Mutations at an antibody interface with a HicA family toxin

The starting antibody Fv covered two neighbouring patches on a type II toxin-antitoxin system HicA family toxin from Haloferacales: a helical face rich in aromatic residues, and a polar loop with its flanking strands. All structures and binding effects here were computed, and experiments might show otherwise.

Target sequence: MSGPPRDFSGREIVSVLSSFGYRKDRQRGSHAIMKYTNPDTNEVRTVTVPLHDRVKIGTLQSIAEQCGADDFDAWCRWIDEHR

Starting design: VH: QVQLQESGPGLVKPSETLSLTCTVSGGSISSSVLVWGWIRQPPGKGLEWIGSIYGPFITYYNPSLKSRVTISVDTSKNQFSLKMNSMTAADTAVYYCARGEFRKDSGRGGRSFSVFDYWGQGTLVTVSS VL: QSALTQPPSVSGAPGQRVAISCTGSSANIGARKYVHWYQQLPRTAPKLLIYGSSNRPSGVPDRFSGSQSGTSASLVITGLQPEDEADYFCQSFDTSLSGYVFGTGTKVTVL

Modelled complex:
Amino acid sequence: MSGPPRDFSGREIVSVLSSFGYRKDRQRGSHAIMKYTNPDTNEVRTVTVPLHDRVKIGTLQSIAEQCGADDFDAWCRWIDEHR
Amino acid sequence: QVQLQESGPGLVKPSETLSLTCTVSGGSISSSVLVWGWIRQPPGKGLEWIGSIYGPFITYYNPSLKSRVTISVDTSKNQFSLKMNSMTAADTAVYYCARGEFRKDSGRGGRSFSVFDYWGQGTLVTVSS
Amino acid sequence: QSALTQPPSVSGAPGQRVAISCTGSSANIGARKYVHWYQQLPRTAPKLLIYGSSNRPSGVPDRFSGSQSGTSASLVITGLQPEDEADYFCQSFDTSLSGYVFGTGTKVTVL
């Protein structure tokens, strides 16, 4: 199979986001609300992560977009490298 | 101790794309309290901020350059990069990479900021035919 | 466009006091954004001299001090030394650009 793995749990994604400056703001049921506050602009980026054991690919693509990633494969490699 | 080193071509032809890489040693590019920036200085002139990246995907660019600049991070190589399209003679400069560290003013009502506390030694890029 | 304005040059004899102004706008210094100062010796990279408008990193002599008021900031060098001959740049964050702005630079000459 070419390309990076795409079999991530919600908890793995939350762990990687936390390592890169996101904090868990709250949890709404099976979803973690992760926030990154830019120290210079004070802008807040919000990423919503379902805490499923295996997050569906369409949802992974949505999470990557919320993170600002234009390249989904690069986002997947990033998650895989730091999980 | 953290060190930054620019690498890339010293000569670029007009209209071509500049590609520079900054290699970070003595520290990890993967940190929640850091920002990575590119700054340039035309010979005999002042400093111009090109852009910065927070984490691997959150970028801000100088509006005057935004249409032709891309900054990216390769965490597996502990590197970040600058790509600048459509180079002209006006782009001839020393290009610096720099690390910005998040700080908070020591007072209780202090505001957050980032500041470039480590710089690479710079690399001269000349745009000439 | 938006650069922070500094005098092109200042000079003084050894032991004297020199001051370098850094004038911004309501979008940067006037929006309570901090000012940082860098010293650039000939043919070297800039070195952080003052951060958060008035703080000195370890190793920077206490004859360097910074302040900020309104839309402006100032770097003061007391007891001027020959090794202080360099270019000095202020830097702040500009809310309208969502980005950093540098001052125009000041050459300090020691007589």

Antibody residues are marked HC (heavy chain) or LC (light chain) and numbered sequentially along each chain; residues without a chain label belong to the target. Each step mutated the reference, the best design up to that point, and mutations were carried forward only where stated.

Step 1 combined HC P56L + HC F113Y + LC F93Y. HC P56 in CDR-H2 lay against F20 and W78, HC F113 in CDR-H3 grazed P39 and D40, and LC F93 in CDR-L3 rested on D40 and T41. The predicted verdict was a severely impaired binder. No reliable pose emerged, and the cause could not be traced to one mutation.

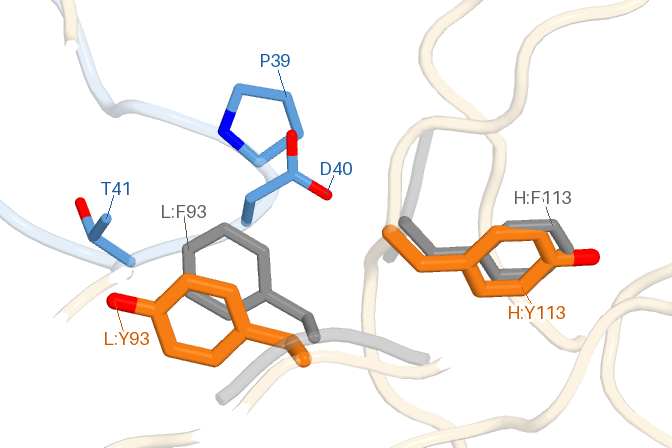
LC F93Y + HC F113Y on the reference pose near P39, D40 and T41, with old side chains gray, new ones orange and target residues blue. Only one of the repeated predictions is pictured each time, with dashes for its possible hydrogen bonds; the text counts only contacts that most of the models share.

Step 2 made HC P56F + HC F57L + HC I58L in CDR-H2. HC P56 touched F20 and W78; HC F57 met G68, A69, W75 and W78; HC I58 met Y36 and R45. Together, the changes sharply decreased predicted affinity. The variant could not be placed reliably, perhaps because reshaping adjacent side chains spoiled the loop's fit.

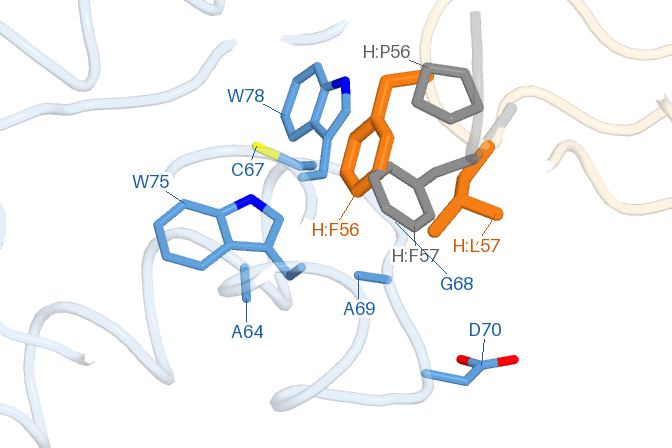
HC P56F + HC F57L on the reference pose near G68, A69, W75 and W78.

Step 3, HC I58V, shortened the side chain lying against Y36 and R45. Predicted binding trailed that of the reference. Valine reached only R45, suggesting that isoleucine's extra carbon supplied useful packing.

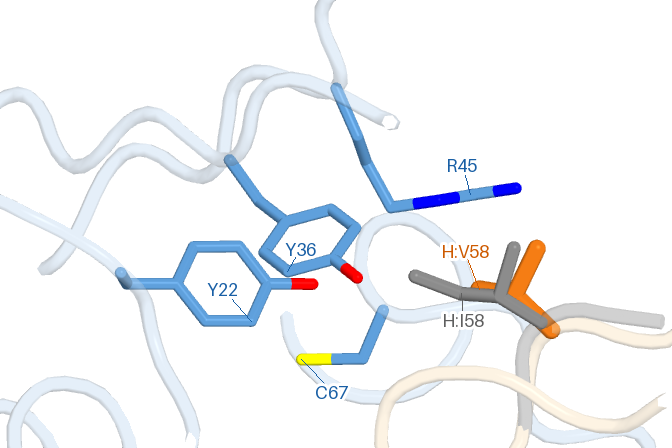
HC I58V beside Y22, Y36, R45 and C67.

Step 4 introduced HC Y60R + HC S112A + LC F93L. HC Y60 in CDR-H2 touched T41 and hydrogen-bonded to E43, HC S112 in CDR-H3 met P39, and LC F93 met D40 and T41. The result was a weaker predicted binder. The pose changed, bringing the arginine to F20, the alanine to R77 and D80, and the leucine to E81 and H82. Some of the replaced residues probably helped anchor the polar loop.

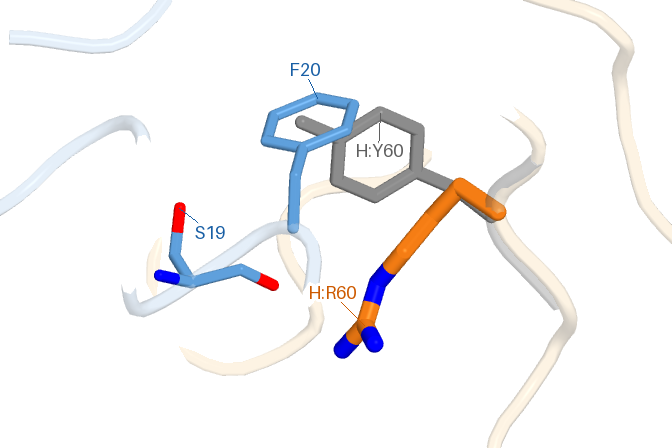
HC Y60R near S19 and F20, with the earlier binder overlaid on the variant's pose.

Step 5, HC I58F, put an aromatic ring where isoleucine met Y36 and R45. The change greatly decreased computed affinity. No dependable pose was found; the ring may have been too bulky for this site.

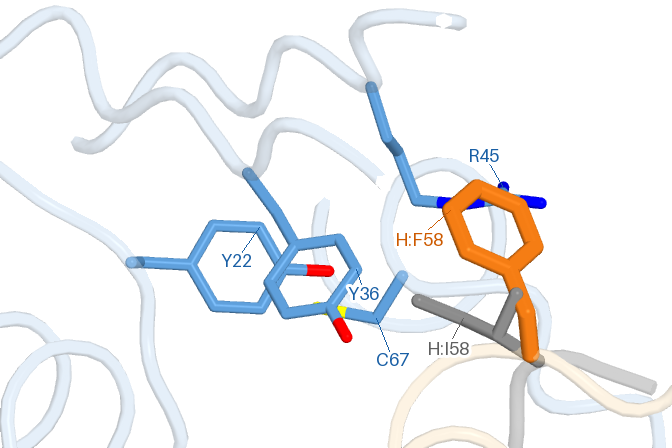
HC I58F on the reference pose beside Y22, Y36, R45 and C67.

Step 6, LC K33R, replaced a CDR-L1 lysine that hydrogen-bonded to the D40 backbone. Predicted binding surpassed that of the reference, and the mutation was carried forward. Arginine made the same bond, so the contacts did not explain the gain, although its guanidinium group offers more hydrogen-bonding geometries.

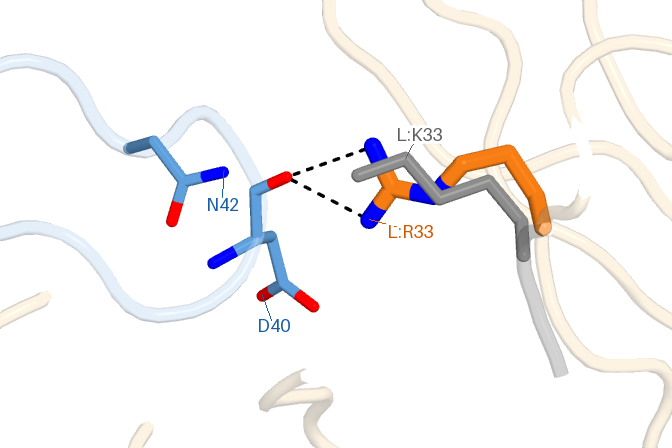
LC K33R beside D40 and N42.

Step 7, HC I58Q, placed a polar amide at the position touching Y36 and R45. The prediction was an impaired binder. Glutamine kept both contacts, so the penalty may have come from partly burying an amide without a hydrogen-bond partner.

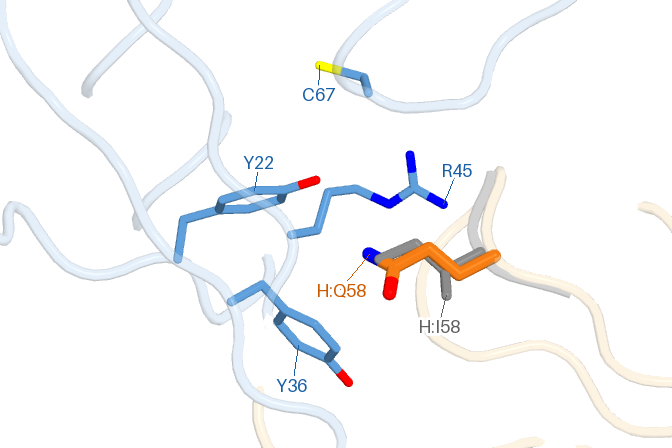
HC I58Q beside Y22, Y36, R45 and C67.

Step 8 combined HC G55Q + HC P56I + HC F113Y. HC G55 in CDR-H2 had no stable contact, HC P56 now touched only W78, and HC F113 grazed P39 and D40. The changes increased predicted affinity, and this variant became the reference. Glutamine lay against Y36 and hydrogen-bonded to it and to the F20 backbone, isoleucine spanned F20 and W78, and tyrosine stayed peripheral. The added CDR-H2 contacts offered a plausible explanation, although no mutation was tested alone.

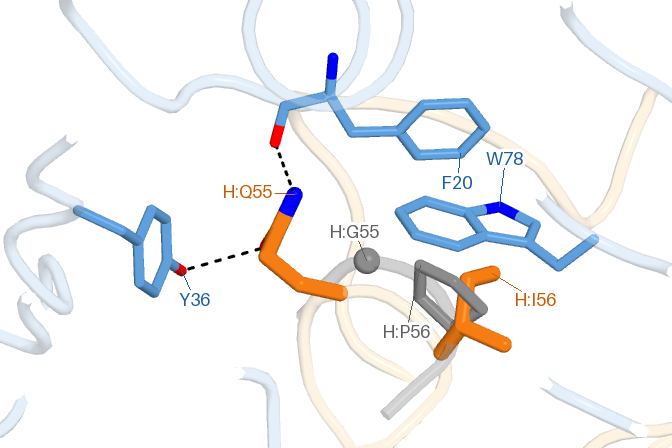
HC G55Q + HC P56I beside F20, Y36 and W78.

Step 9, HC S30Y, enlarged a CDR-H1 residue resting on F20. Modelled binding fell short of the reference. Tyrosine kept F20 and reached H82, and HC Q55 gained packing against F20, so the contacts left the loss unexplained.

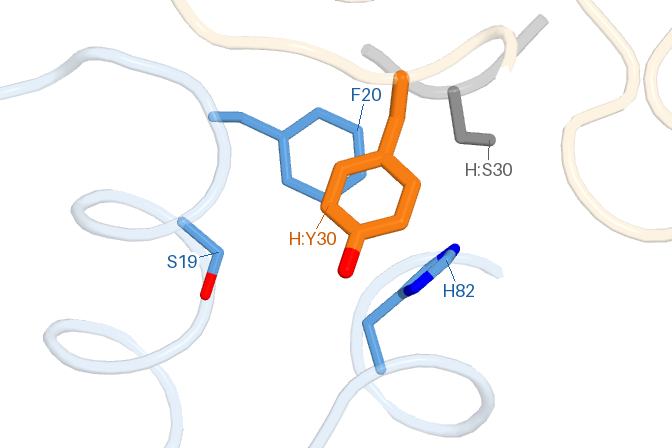
HC S30Y beside S19, F20 and H82.

Step 10 made HC S32R + HC Y113F + LC F93Y. HC S32 in CDR-H1 touched F20, HC Y113 skimmed P39 and D40, and LC F93 met D40 and T41. The predicted verdict was a much poorer binder. Arginine spread across S19, F20 and G21, while the other positions kept their contacts. Burying a charge or a hydroxyl may have been costly, but the effects could not be separated.

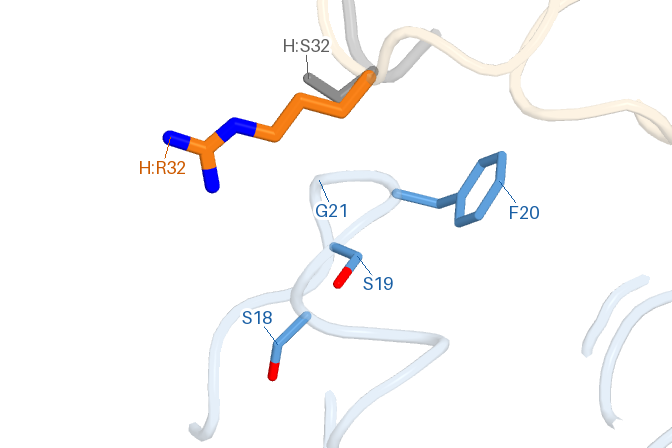
HC S32R beside S18, S19, F20 and G21.

Step 11, HC I58L, moved the branch point of the side chain against Y36 and R45. The change left predicted affinity about the same and was not retained. Leucine preserved both contacts. Taken with valine, phenylalanine and glutamine, this suggested a preference for an aliphatic side chain of isoleucine's size.

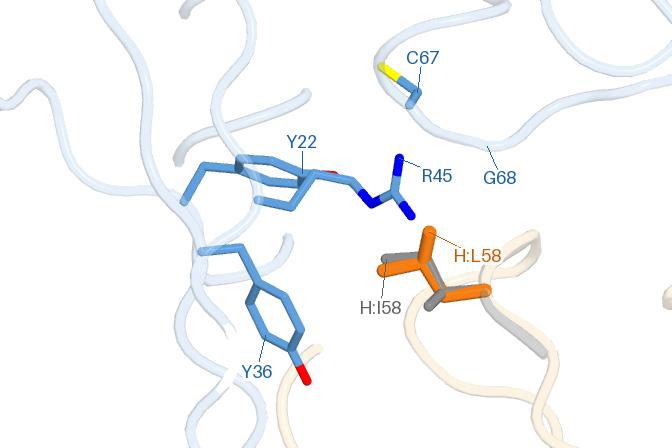
HC I58L beside Y22, Y36, R45, C67 and G68.

Step 12, LC Y100V, removed a CDR-L3 tyrosine that lay against D40 and hydrogen-bonded to it. Predicted binding resembled that of the reference, which stayed in place. Valine made no lasting contact; the tyrosine was perhaps dispensable because HC Y54, HC S114 and LC R33 also bonded to D40.

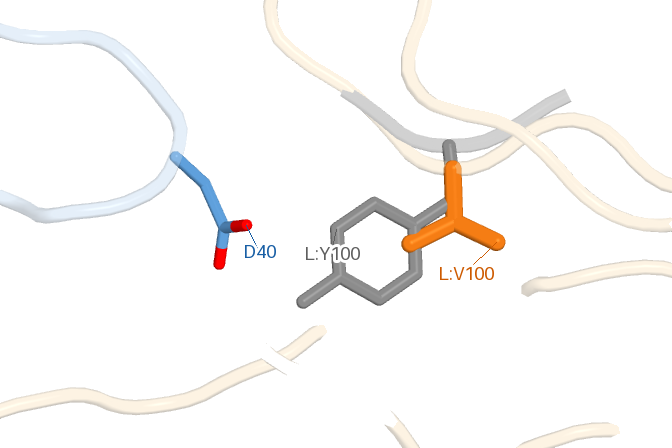
LC Y100V beside D40.

Step 13 combined HC F57L + LC S98Q + LC Y100N. HC F57 touched G68, A69, A74, W75 and W78, LC S98 in CDR-L3 grazed T41 and E43, and LC Y100 bonded to D40. The prediction was an improved binder, which became the reference. Leucine kept A74, W75 and W78, glutamine only brushed T41, and asparagine had no stable contact. HC Q55 gained F20 packing and a bond from its backbone to W78, and HC I56 reached H82. Meanwhile, HC Q55 lost its bond to Y36, HC I58 left Y36, and HC S30 left F20. CDR-H2 may have settled closer to the helices, though no single mutation could be credited.

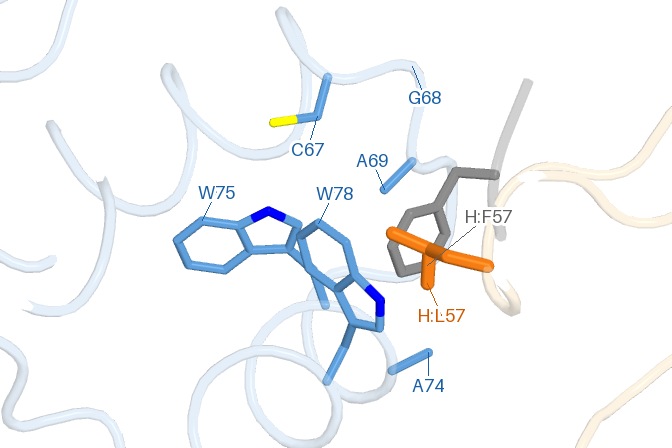
HC F57L beside G68, A69, A74, W75 and W78.

Step 14 introduced HC S31T + HC Y60Q + HC S112L. HC S31 in CDR-H1 grazed F20, HC Y60 touched T41 and hydrogen-bonded to E43 and R45, and HC S112 met P39. The changes steeply decreased predicted affinity. Threonine made no stable contact and glutamine merely brushed T41, while leucine touched T37 and P39 and bonded through its backbone to N42. HC L57 also lost A74, and HC I58 lost A69. Removal of the tyrosine's bonds was one possible cause.

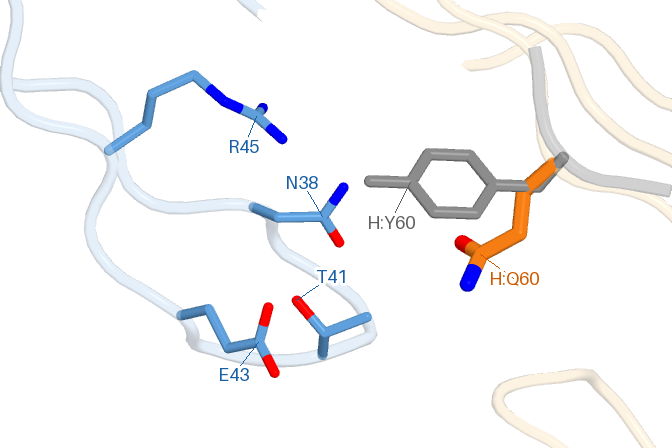
HC Y60Q beside N38, T41, E43 and R45.

Step 15 made HC I29D + HC Q55L + LC F93Y. HC I29 in CDR-H1 had no stable target contact, HC Q55 engaged F20, Y36 and W78, and LC F93 met D40 and T41. Predicted binding fell far behind the reference. Aspartate stayed off the target, leucine kept only F20 packing, and tyrosine retained D40 and T41. HC Y54 gained P39, but HC S32 lost F20 and HC I56 lost F20 and H82. Missing hydrogen bonds, a charge unsettling CDR-H1 or the added hydroxyl could each have contributed.

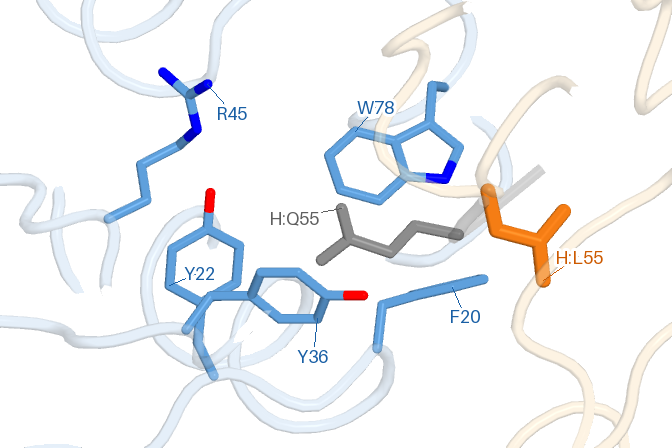
HC Q55L beside F20, Y22, Y36, R45 and W78.

Step 16, HC S112L, enlarged the serine touching P39, this time alone. The computed verdict was an impaired binder. Leucine still touched P39, so the contacts gave no clear reason; a small polar residue may suit this loop position better.

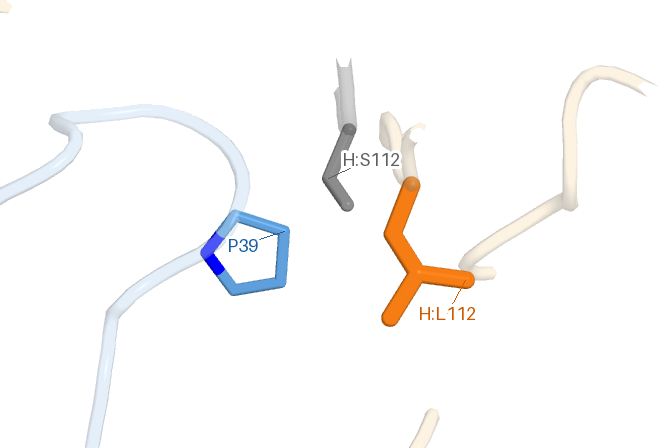
HC S112L beside P39.

Step 17, HC Y54W, replaced a CDR-H2 tyrosine that lay against N38 and D40 and hydrogen-bonded to D40. The change greatly decreased predicted affinity. Tryptophan touched Y36 and N38 without that bond. Although HC Y60 picked up D40, HC Q55 lost its bond to W78 and HC I56 lost F20 and H82, suggesting that the larger ring displaced the loop.

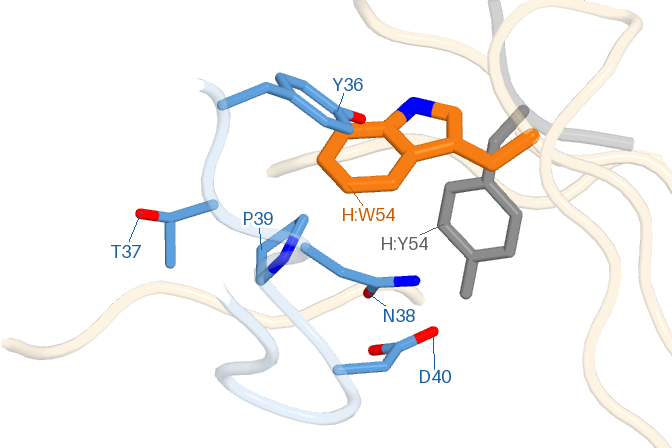
HC Y54W beside Y36, T37, N38, P39 and D40.

The best design came from step 13 and was predicted to bind far better than the start. It carried HC G55Q + HC P56I + HC F57L + HC F113Y + LC K33R + LC S98Q + LC Y100N.

Final design: VH: QVQLQESGPGLVKPSETLSLTCTVSGGSISSSVLVWGWIRQPPGKGLEWIGSIYQILITYYNPSLKSRVTISVDTSKNQFSLKMNSMTAADTAVYYCARGEFRKDSGRGGRSYSVFDYWGQGTLVTVSS VL: QSALTQPPSVSGAPGQRVAISCTGSSANIGARRYVHWYQQLPRTAPKLLIYGSSNRPSGVPDRFSGSQSGTSASLVITGLQPEDEADYFCQSFDTSLQGNVFGTGTKVTVL

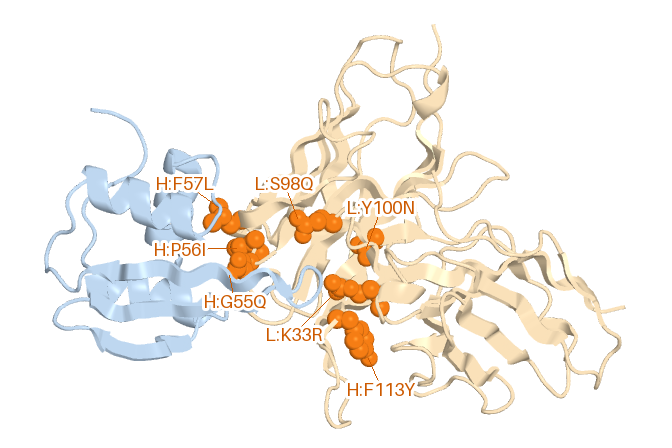
The final complex, with the target pale blue, the binder pale orange and side chains differing from the start as orange spheres.

Overall, the predictions favored an interface built on CDR-H2. Against the helical face around F20, W75 and W78, they favored a hydrogen-bonding glutamine at HC 55 and aliphatic residues at HC 56 and HC 57, all gained within combinations. HC 58 did best with isoleucine or leucine. Around the D40 loop, the favored arrangement had tyrosines at HC 54 and HC 60, serines at HC 112 and HC 114, arginine at LC 33 and phenylalanine at LC 93, while tyrosine at LC 100 was dispensable.

The predictions disfavored smaller, polar or aromatic replacements at HC 58, and the bulkier residues tried at HC 30, HC 54 and HC 112. Every variant altering HC Y60 or LC F93 also fared worse, though neither was mutated alone. Fit appeared to matter more than reaching additional target residues.